Designing a nanobody against a tail fiber assembly protein

The nanobody covers a largely hydrophobic surface on a tail fiber assembly protein from Enterobacterales, where helices rich in aromatic side chains adjoin a loop bearing tryptophan and prolines. Every structure and binding effect described here is computed, and none is measured.

Target sequence: KPHFVATFRAKADSEISWRQDAVDAGIATDEETSTLTQWKKYRVLLMRVDTSTAPDIEWPTPPAAQAR

Starting nanobody: EVQLVESGGGLVQPGGSLRLSCAASGGTISDLILGWFRQAPGKEREFVAAILTIFGVAAYADSVKGRFTISADNSKNTAYLQMNSLKPEDTAVYYCAKIGPRGPSDWGQGTLVTVSS

Here is the predicted structure of the unmutated complex.
Amino acid sequence: KPHFVATFRAKADSEISWRQDAVDAGIATDEETSTLTQWKKYRVLLMRVDTSTAPDIEWPTPPAAQAR
Amino acid sequence: EVQLVESGGGLVQPGGSLRLSCAASGGTISDLILGWFRQAPGKEREFVAAILTIFGVAAYADSVKGRFTISADNSKNTAYLQMNSLKPEDTAVYYCAKIGPRGPSDWGQGTLVTVSS
Repeated sequence: KPHFVATFRAKADSEISWRQDAVDAGIATDEETSTLTQWKKYRVLLMRVDTSTAPDIEWPTPPAAQAR
Repeated sequence: EVQLVESGGGLVQPGGSLRLSCAASGGTISDLILGWFRQAPGKEREFVAAILTIFGVAAYADSVKGRFTISADNSKNTAYLQMNSLKPEDTAVYYCAKIGPRGPSDWGQGTLVTVSS
């Protein structure tokens, strides 16, 4: 699986965990709530990337591979 | 769909630096994961770096950690790869790609980096 997915997922989990607690406790700032939403969006994207199995299928030889 | 164009490649001495650009059009890079990949002659295309564009959070291949820095300027709809302490083994065509649910896509045409004395 792609090396970056695990790294980004771990970061997203960390950034979400405490912000979700702040929301659940009713003490989140507007910035914490907005940032929480954006991290959740990235985490969903990362989960979908992690389930993809087709990097070989979409590995094109670009027209500029000859550097022209 | 987004169109990506790489630039900034060239010939550089070992130990030198280059900054690659990945300019996007046809869509915004906000809320995307963007990646840099490279392919040396006779080798498979390999992952170099990726960035969560809105937060600036990056991940790197072990071979480039500490030497390369990926960044994004969402106001310019452009991502960058700053390459320092370049080595001959960094010689490759460098590609930028959008990383979506089905993996890397919307590849640019590539920019050649040659590290040689």

Residues are numbered sequentially along each chain, without an antibody numbering scheme. CDR1, CDR2 and CDR3 are the nanobody's binding loops. Each mutant is compared with the current lead, initially the starting nanobody.

Problem: Binder Ile51, in CDR2, only grazes target Phe8. If the current lead acquires isoleucine 51 to valine, which direction would binding move?

Solution: Upward, by prediction, and this mutant becomes the current lead. Valine is one carbon smaller and grazes the same ring, so the contacts do not explain the gain.

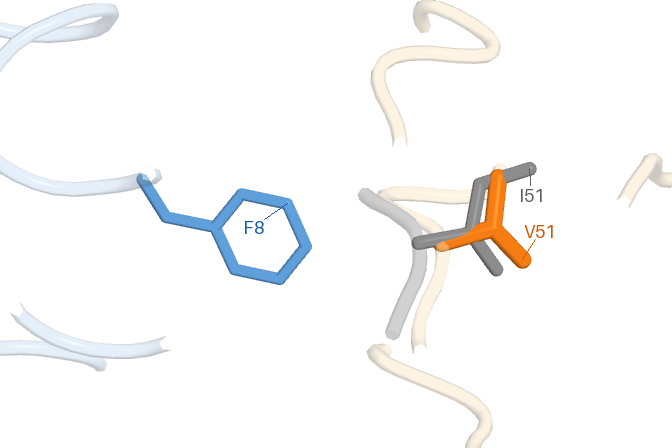
Isoleucine 51 to valine beside target Phe8, with the old side chain gray, the new one orange and the target blue. Only one of the repeated predictions is pictured each time, with dashes for its possible hydrogen bonds; only those that persist from model to model count as bonds in the text.

Problem: Binder Gly103, in CDR3, brushes target Ile57. Is it true that glycine 103 to arginine would impair recognition?

Solution: Not true; predicted recognition stays about steady, and the current lead stands. The arginine finds no lasting partner. Binder Arg45 gains contact with target Trp59 as binder Pro104 loses it, and binder Ile33 and Pro101 leave target Leu45.

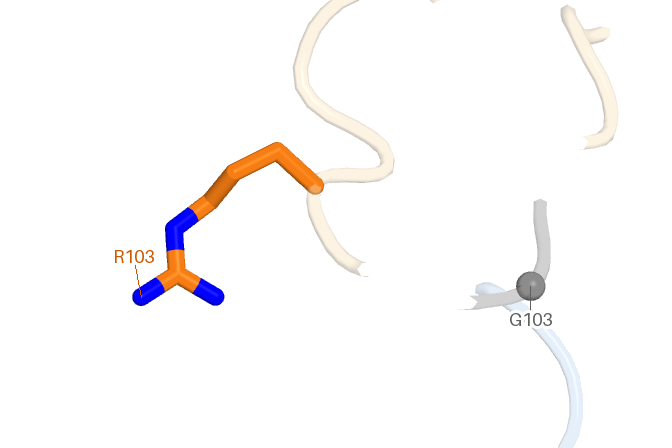
Glycine 103 to arginine, with the old binder overlaid on the new pose and no target residue close enough to draw.

Problem: Binder Leu52, in CDR2, nestles among target Phe8, Trp39 and Tyr42. Would you expect leucine 52 to isoleucine to loosen the binder's hold?

Solution: Yes, the predicted hold loosens greatly, and leucine stays. The mutant cannot be placed reliably on the target. Isoleucine is equally large but branches nearer the backbone, a shape that may fit poorly among these rings.

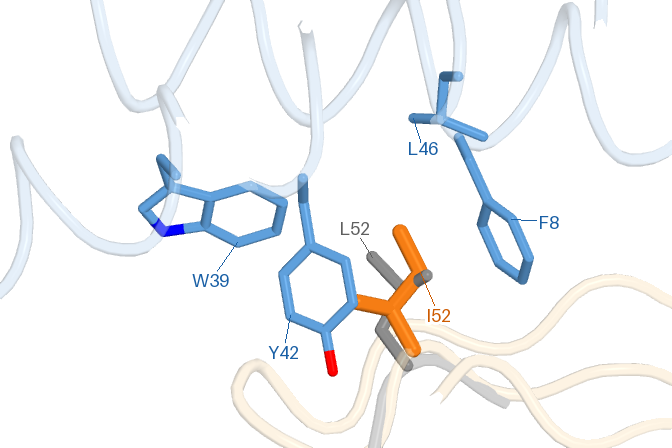
Leucine 52 to isoleucine, overlaid on the earlier pose with target Phe8, Trp39, Tyr42 and Leu46.

Problem: Binder Phe55, in CDR2, lies against target Thr35, Gln38, Trp39 and Tyr42, while Gly100, in CDR3, skims target Leu45 and Val49. Does pairing phenylalanine 55 to tyrosine with glycine 100 to valine cost any binding?

Solution: Yes, much predicted binding is lost, and the pair is dropped. No dependable bound arrangement emerges. The added hydroxyl may be hard to bury, or valine may crowd CDR3, but their effects cannot be separated.

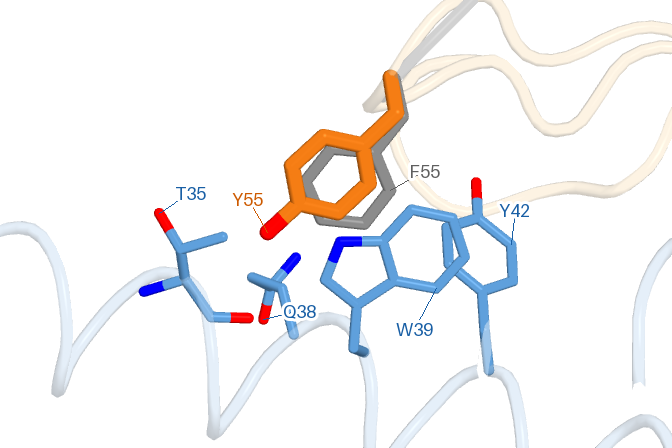
Phenylalanine 55 to tyrosine, overlaid on the earlier pose with target Thr35, Gln38, Trp39 and Tyr42.

Problem: Binder Pro104, in CDR3, rests on target Trp59. What is the verdict on proline 104 to asparagine?

Solution: Beneficial in the prediction, giving a new current lead. The binder shifts, the asparagine merely brushes target Ile57, and binder Ile33 and Pro101 leave target Leu45. Removing proline may let the loop relax, though the contacts themselves offer no explanation.

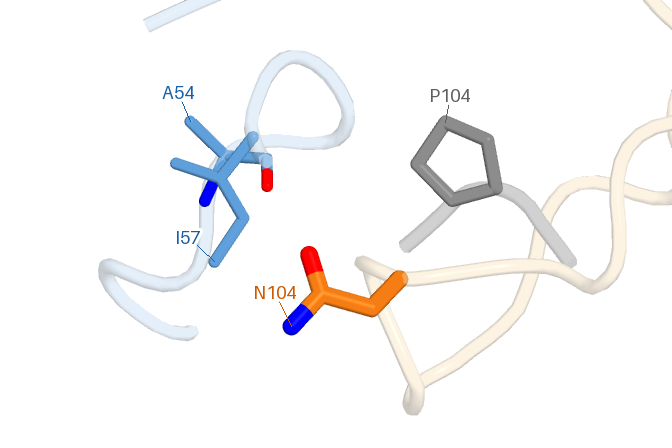
Proline 104 to asparagine near target Ala54 and Ile57, with the old binder overlaid on the new pose.

Problem: In CDR2, Ile54 touches target Gln38 and Tyr42, with a backbone hydrogen bond to the latter, and Ala59 meets target Phe4, Thr7 and Phe8. If the current lead acquires isoleucine 54 to histidine and alanine 59 to leucine, which way would binding move?

Solution: Probably nowhere; computed binding stays flat, and neither mutation is kept. Both new residues retain the old contacts, while binder Val57 loses target Lys11. These sites may tolerate some variety, or two effects may cancel.

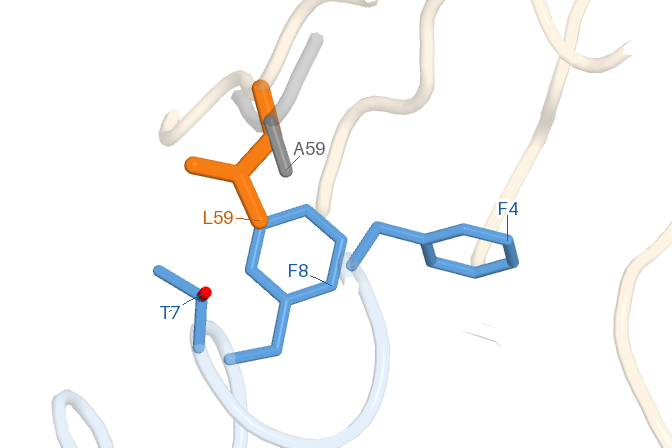
Alanine 59 to leucine beside target Phe4, Thr7 and Phe8.

Problem: Binder Asp31, in CDR1, hardly reaches target Gln38, Tyr42 and Leu45, while binder Ile54 leans on the first two. Is it true that aspartate 31 to phenylalanine with isoleucine 54 to phenylalanine would impair recognition?

Solution: Not true; predicted recognition improves, and both enter the current lead. Both rings meet target Gln38, and binder Phe54 keeps the packing and backbone bond with target Tyr42. The binder shifts, bringing its Arg45 against target Pro60 and its Phe47 against target His3, while its Thr53 loses a side-chain hydrogen bond to target Tyr42. Broad rings plausibly cover this helix better, though neither can be credited alone.

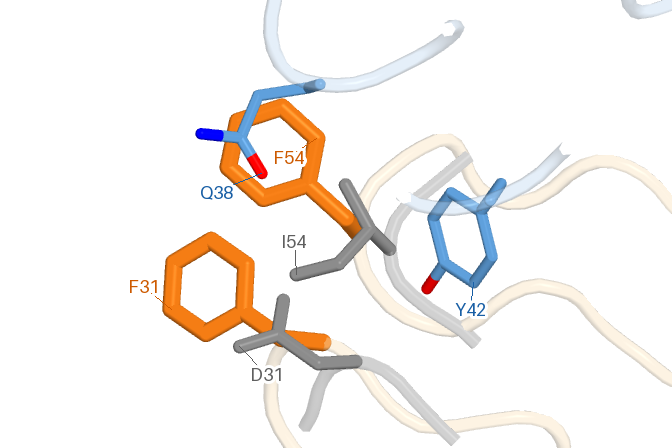
Isoleucine 54 to phenylalanine and aspartate 31 to phenylalanine beside target Gln38 and Tyr42.

Problem: Binder Pro101, in CDR3, now sits against target Arg48. Would you expect proline 101 to phenylalanine to loosen the hold?

Solution: Yes, the modelled hold loosens, so proline stays. The phenylalanine has no stable partner, and binder Ala59 loses target Thr7, although binder Trp107 reaches target Thr61. Compact, rigid proline probably holds the loop in a useful shape.

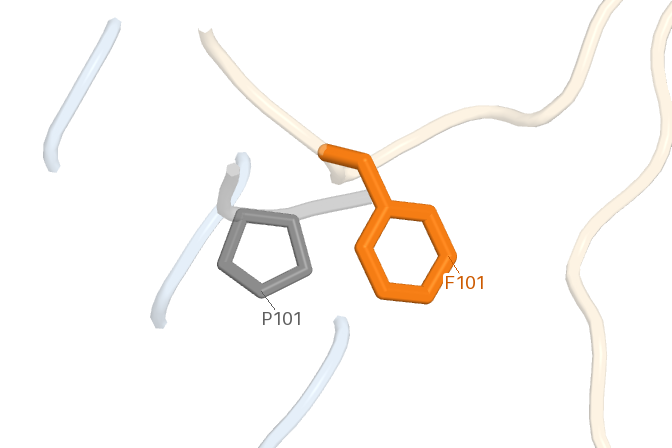
Proline 101 to phenylalanine, with the old binder overlaid on the new pose and no target residue close enough to draw.

Problem: Binder Leu32, in CDR1, and Phe54 both make backbone hydrogen bonds to target Tyr42, and the phenylalanine also covers target Gln38. Does leucine 32 to tyrosine with phenylalanine 54 to proline cost any binding?

Solution: Yes, the predicted loss is large, and both are discarded. Both hydrogen bonds vanish, although the proline still touches target Tyr42 and the new tyrosine grazes it. Binder Ile33 also loses that residue. Proline lacks a backbone amide hydrogen to donate, which may explain part of the loss, but either mutation could contribute.

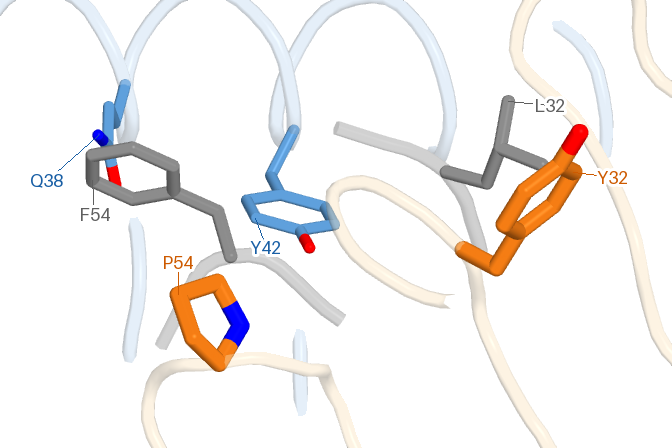
Phenylalanine 54 to proline and leucine 32 to tyrosine beside target Gln38 and Tyr42.

Problem: Binder Leu52 still sits among target Phe8, Trp39 and Tyr42. What is the verdict on leucine 52 to tyrosine?

Solution: Severely detrimental by prediction, so the current lead stands. No trustworthy placement is found. A bulky ring with a polar tip probably overfills a space that suits leucine.

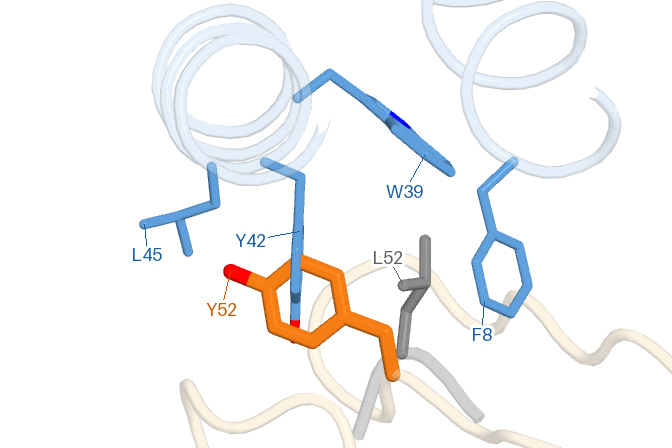
Leucine 52 to tyrosine, overlaid on the earlier pose with target Phe8, Trp39, Tyr42 and Leu45.

Problem: Binder Ile33, in CDR1, contacts target Tyr42 and Leu46. If the current lead acquires isoleucine 33 to phenylalanine, where would binding go?

Solution: Probably nowhere; predicted binding is about level, and isoleucine stays. The ring meets target Phe4, Val5, Phe8, Leu45 and Leu46 but gives up Tyr42. As the binder shifts, its Ala59 leaves target Phe4 and Thr7, so gains and losses may balance.

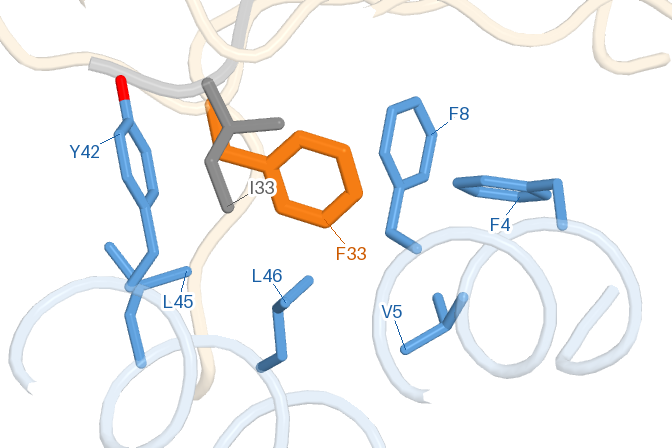
Isoleucine 33 to phenylalanine among target Phe4, Val5, Phe8, Tyr42, Leu45 and Leu46.

Problem: Binder Phe31 touches target Gln38, and binder Pro101 touches target Arg48. Is it true that phenylalanine 31 to tryptophan with proline 101 to leucine would impair recognition?

Solution: True, predicted recognition is impaired, and neither is kept. The tryptophan lies on target Leu45 instead, and the leucine makes no lasting contact. Losing proline may be enough, as with phenylalanine at that site, but the tryptophan's share is unknown.

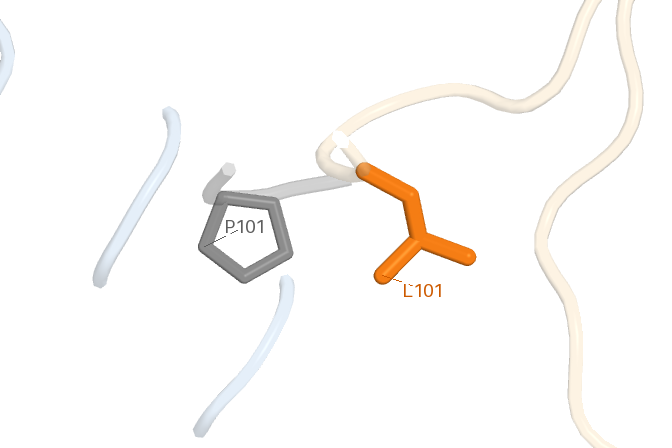
Proline 101 to leucine, with the old binder overlaid on the new pose and no target residue close enough to draw.

Problem: Binder Phe55 spans target Thr35, Gln38, Trp39 and Tyr42. Would you expect phenylalanine 55 to isoleucine to loosen the hold?

Solution: Yes, the computed hold loosens sharply, and phenylalanine stays. Isoleucine reaches only target Trp39 and Tyr42, and binder Val57 loses target Lys11. Hydrophobicity alone seems insufficient, perhaps because it takes a flat ring to span these helical turns.

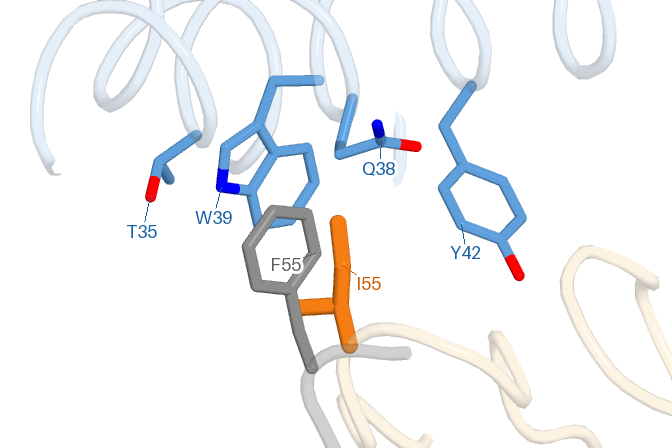
Phenylalanine 55 to isoleucine beside target Thr35, Gln38, Trp39 and Tyr42.

Problem: Binder Phe55 covers that same stretch of helix, and binder Pro101 meets target Arg48. Does phenylalanine 55 to glutamate with proline 101 to tyrosine cost any binding?

Solution: Yes, predicted binding falls steeply, and the pair is dropped. Glutamate retains only target Trp39, while tyrosine settles on target Leu45. A charge beside aromatic rings is probably costly to bury, though other mutants suggest that losing either original residue hurts.

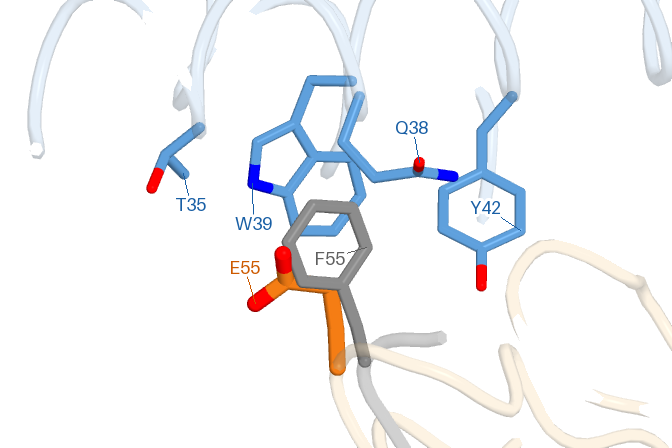
Phenylalanine 55 to glutamate beside target Thr35, Gln38, Trp39 and Tyr42.

Problem: With binder Phe55 still against target Thr35, Gln38, Trp39 and Tyr42, what is the verdict on phenylalanine 55 to leucine?

Solution: Detrimental in the prediction, so the current lead is unchanged. Like isoleucine, leucine keeps only target Trp39 and Tyr42, again suggesting that the ring's reach matters. The contacts do not show why its penalty is milder.

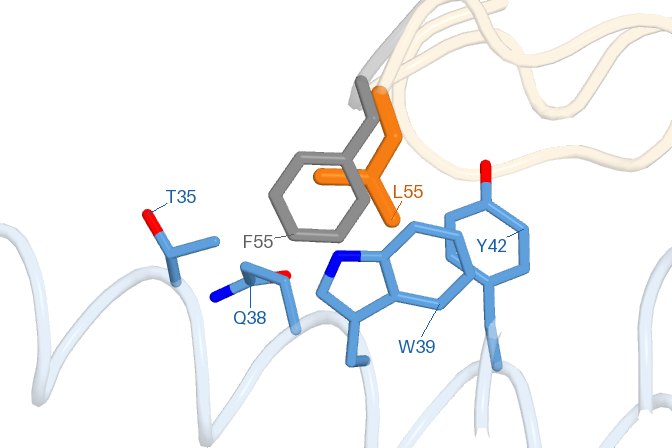
Phenylalanine 55 to leucine beside target Thr35, Gln38, Trp39 and Tyr42.

Problem: Binder Leu52 contacts target Phe8, Trp39 and Tyr42. Would the leucine 52 to valine mutant bind better or worse than the current lead?

Solution: Worse, by prediction, and leucine is retained. Valine touches all three rings but, being shorter and branched near the backbone, probably fits less snugly. Its smaller size may spare it the crowding that isoleucine could cause.

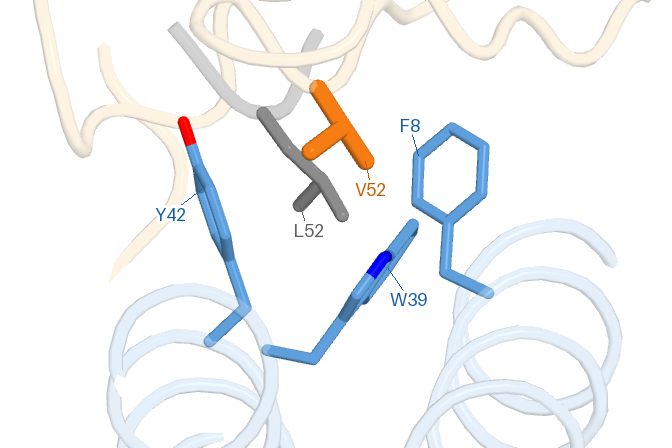
Leucine 52 to valine among target Phe8, Trp39 and Tyr42.

Problem: Binder Leu32 makes a backbone hydrogen bond to target Tyr42, while binder Gly103 and Asn104 have no stable partners. If the current lead acquires leucine 32 to isoleucine, glycine 103 to arginine and asparagine 104 to proline, which direction would binding move?

Solution: Upward, by prediction, and all three are kept. Binder Ile32 preserves the bond, Arg103 lies against target Pro60, and the restored proline regains target Trp59. Binder Pro101 adds a backbone hydrogen bond to target Ser52. Fuller coverage of the target's loop may help, but no single mutation earns the credit. In an earlier setting the arginine is neutral and asparagine outperforms proline, so their value appears to depend on context.

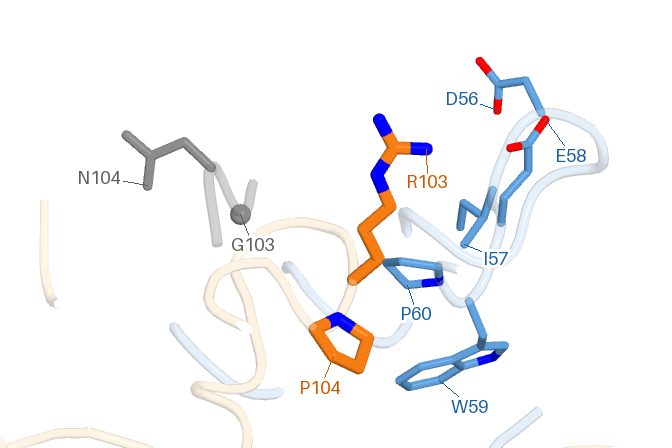
Glycine 103 to arginine and asparagine 104 to proline near target Asp56 through Pro60, with the old binder overlaid on the new pose.

This mutant is the best design overall, with a confidently modelled interface and far better predicted binding than the start. It carries Phe31, Ile32, Val51, Phe54 and Arg103, with position 104 back to its original proline.

Final nanobody: EVQLVESGGGLVQPGGSLRLSCAASGGTISFIILGWFRQAPGKEREFVAAVLTFFGVAAYADSVKGRFTISADNSKNTAYLQMNSLKPEDTAVYYCAKIGPRRPSDWGQGTLVTVSS

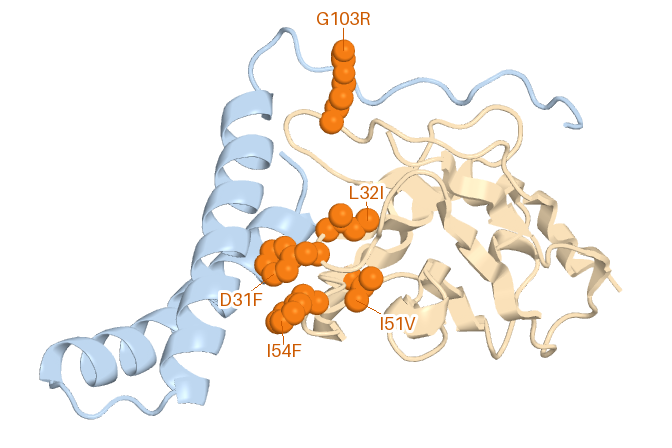
The whole final complex, with the target pale blue, the binder pale orange and side chains that differ from the start as orange spheres.

The predictions favor a binder whose CDR2 closely fits target Phe8, Trp39 and Tyr42, using leucine at binder position 52 and phenylalanine at 55. They also favor keeping backbone hydrogen bonds from binder positions 32, 53 and 54 to target Tyr42, with a pair of phenylalanines at 31 and 54 covering target Gln38. In CDR3 they prefer proline at 101 and, in the final setting, Arg103 and Pro104, which join framework Phe37, Tyr95 and Trp107 along the target's loop.

They disfavor larger aromatic or beta-branched side chains at binder position 52, aliphatic or probably charged ones at 55, and bulky replacements at 101. Proline at 54 and tyrosine at 55 are also suspect, although each is seen only alongside another mutation.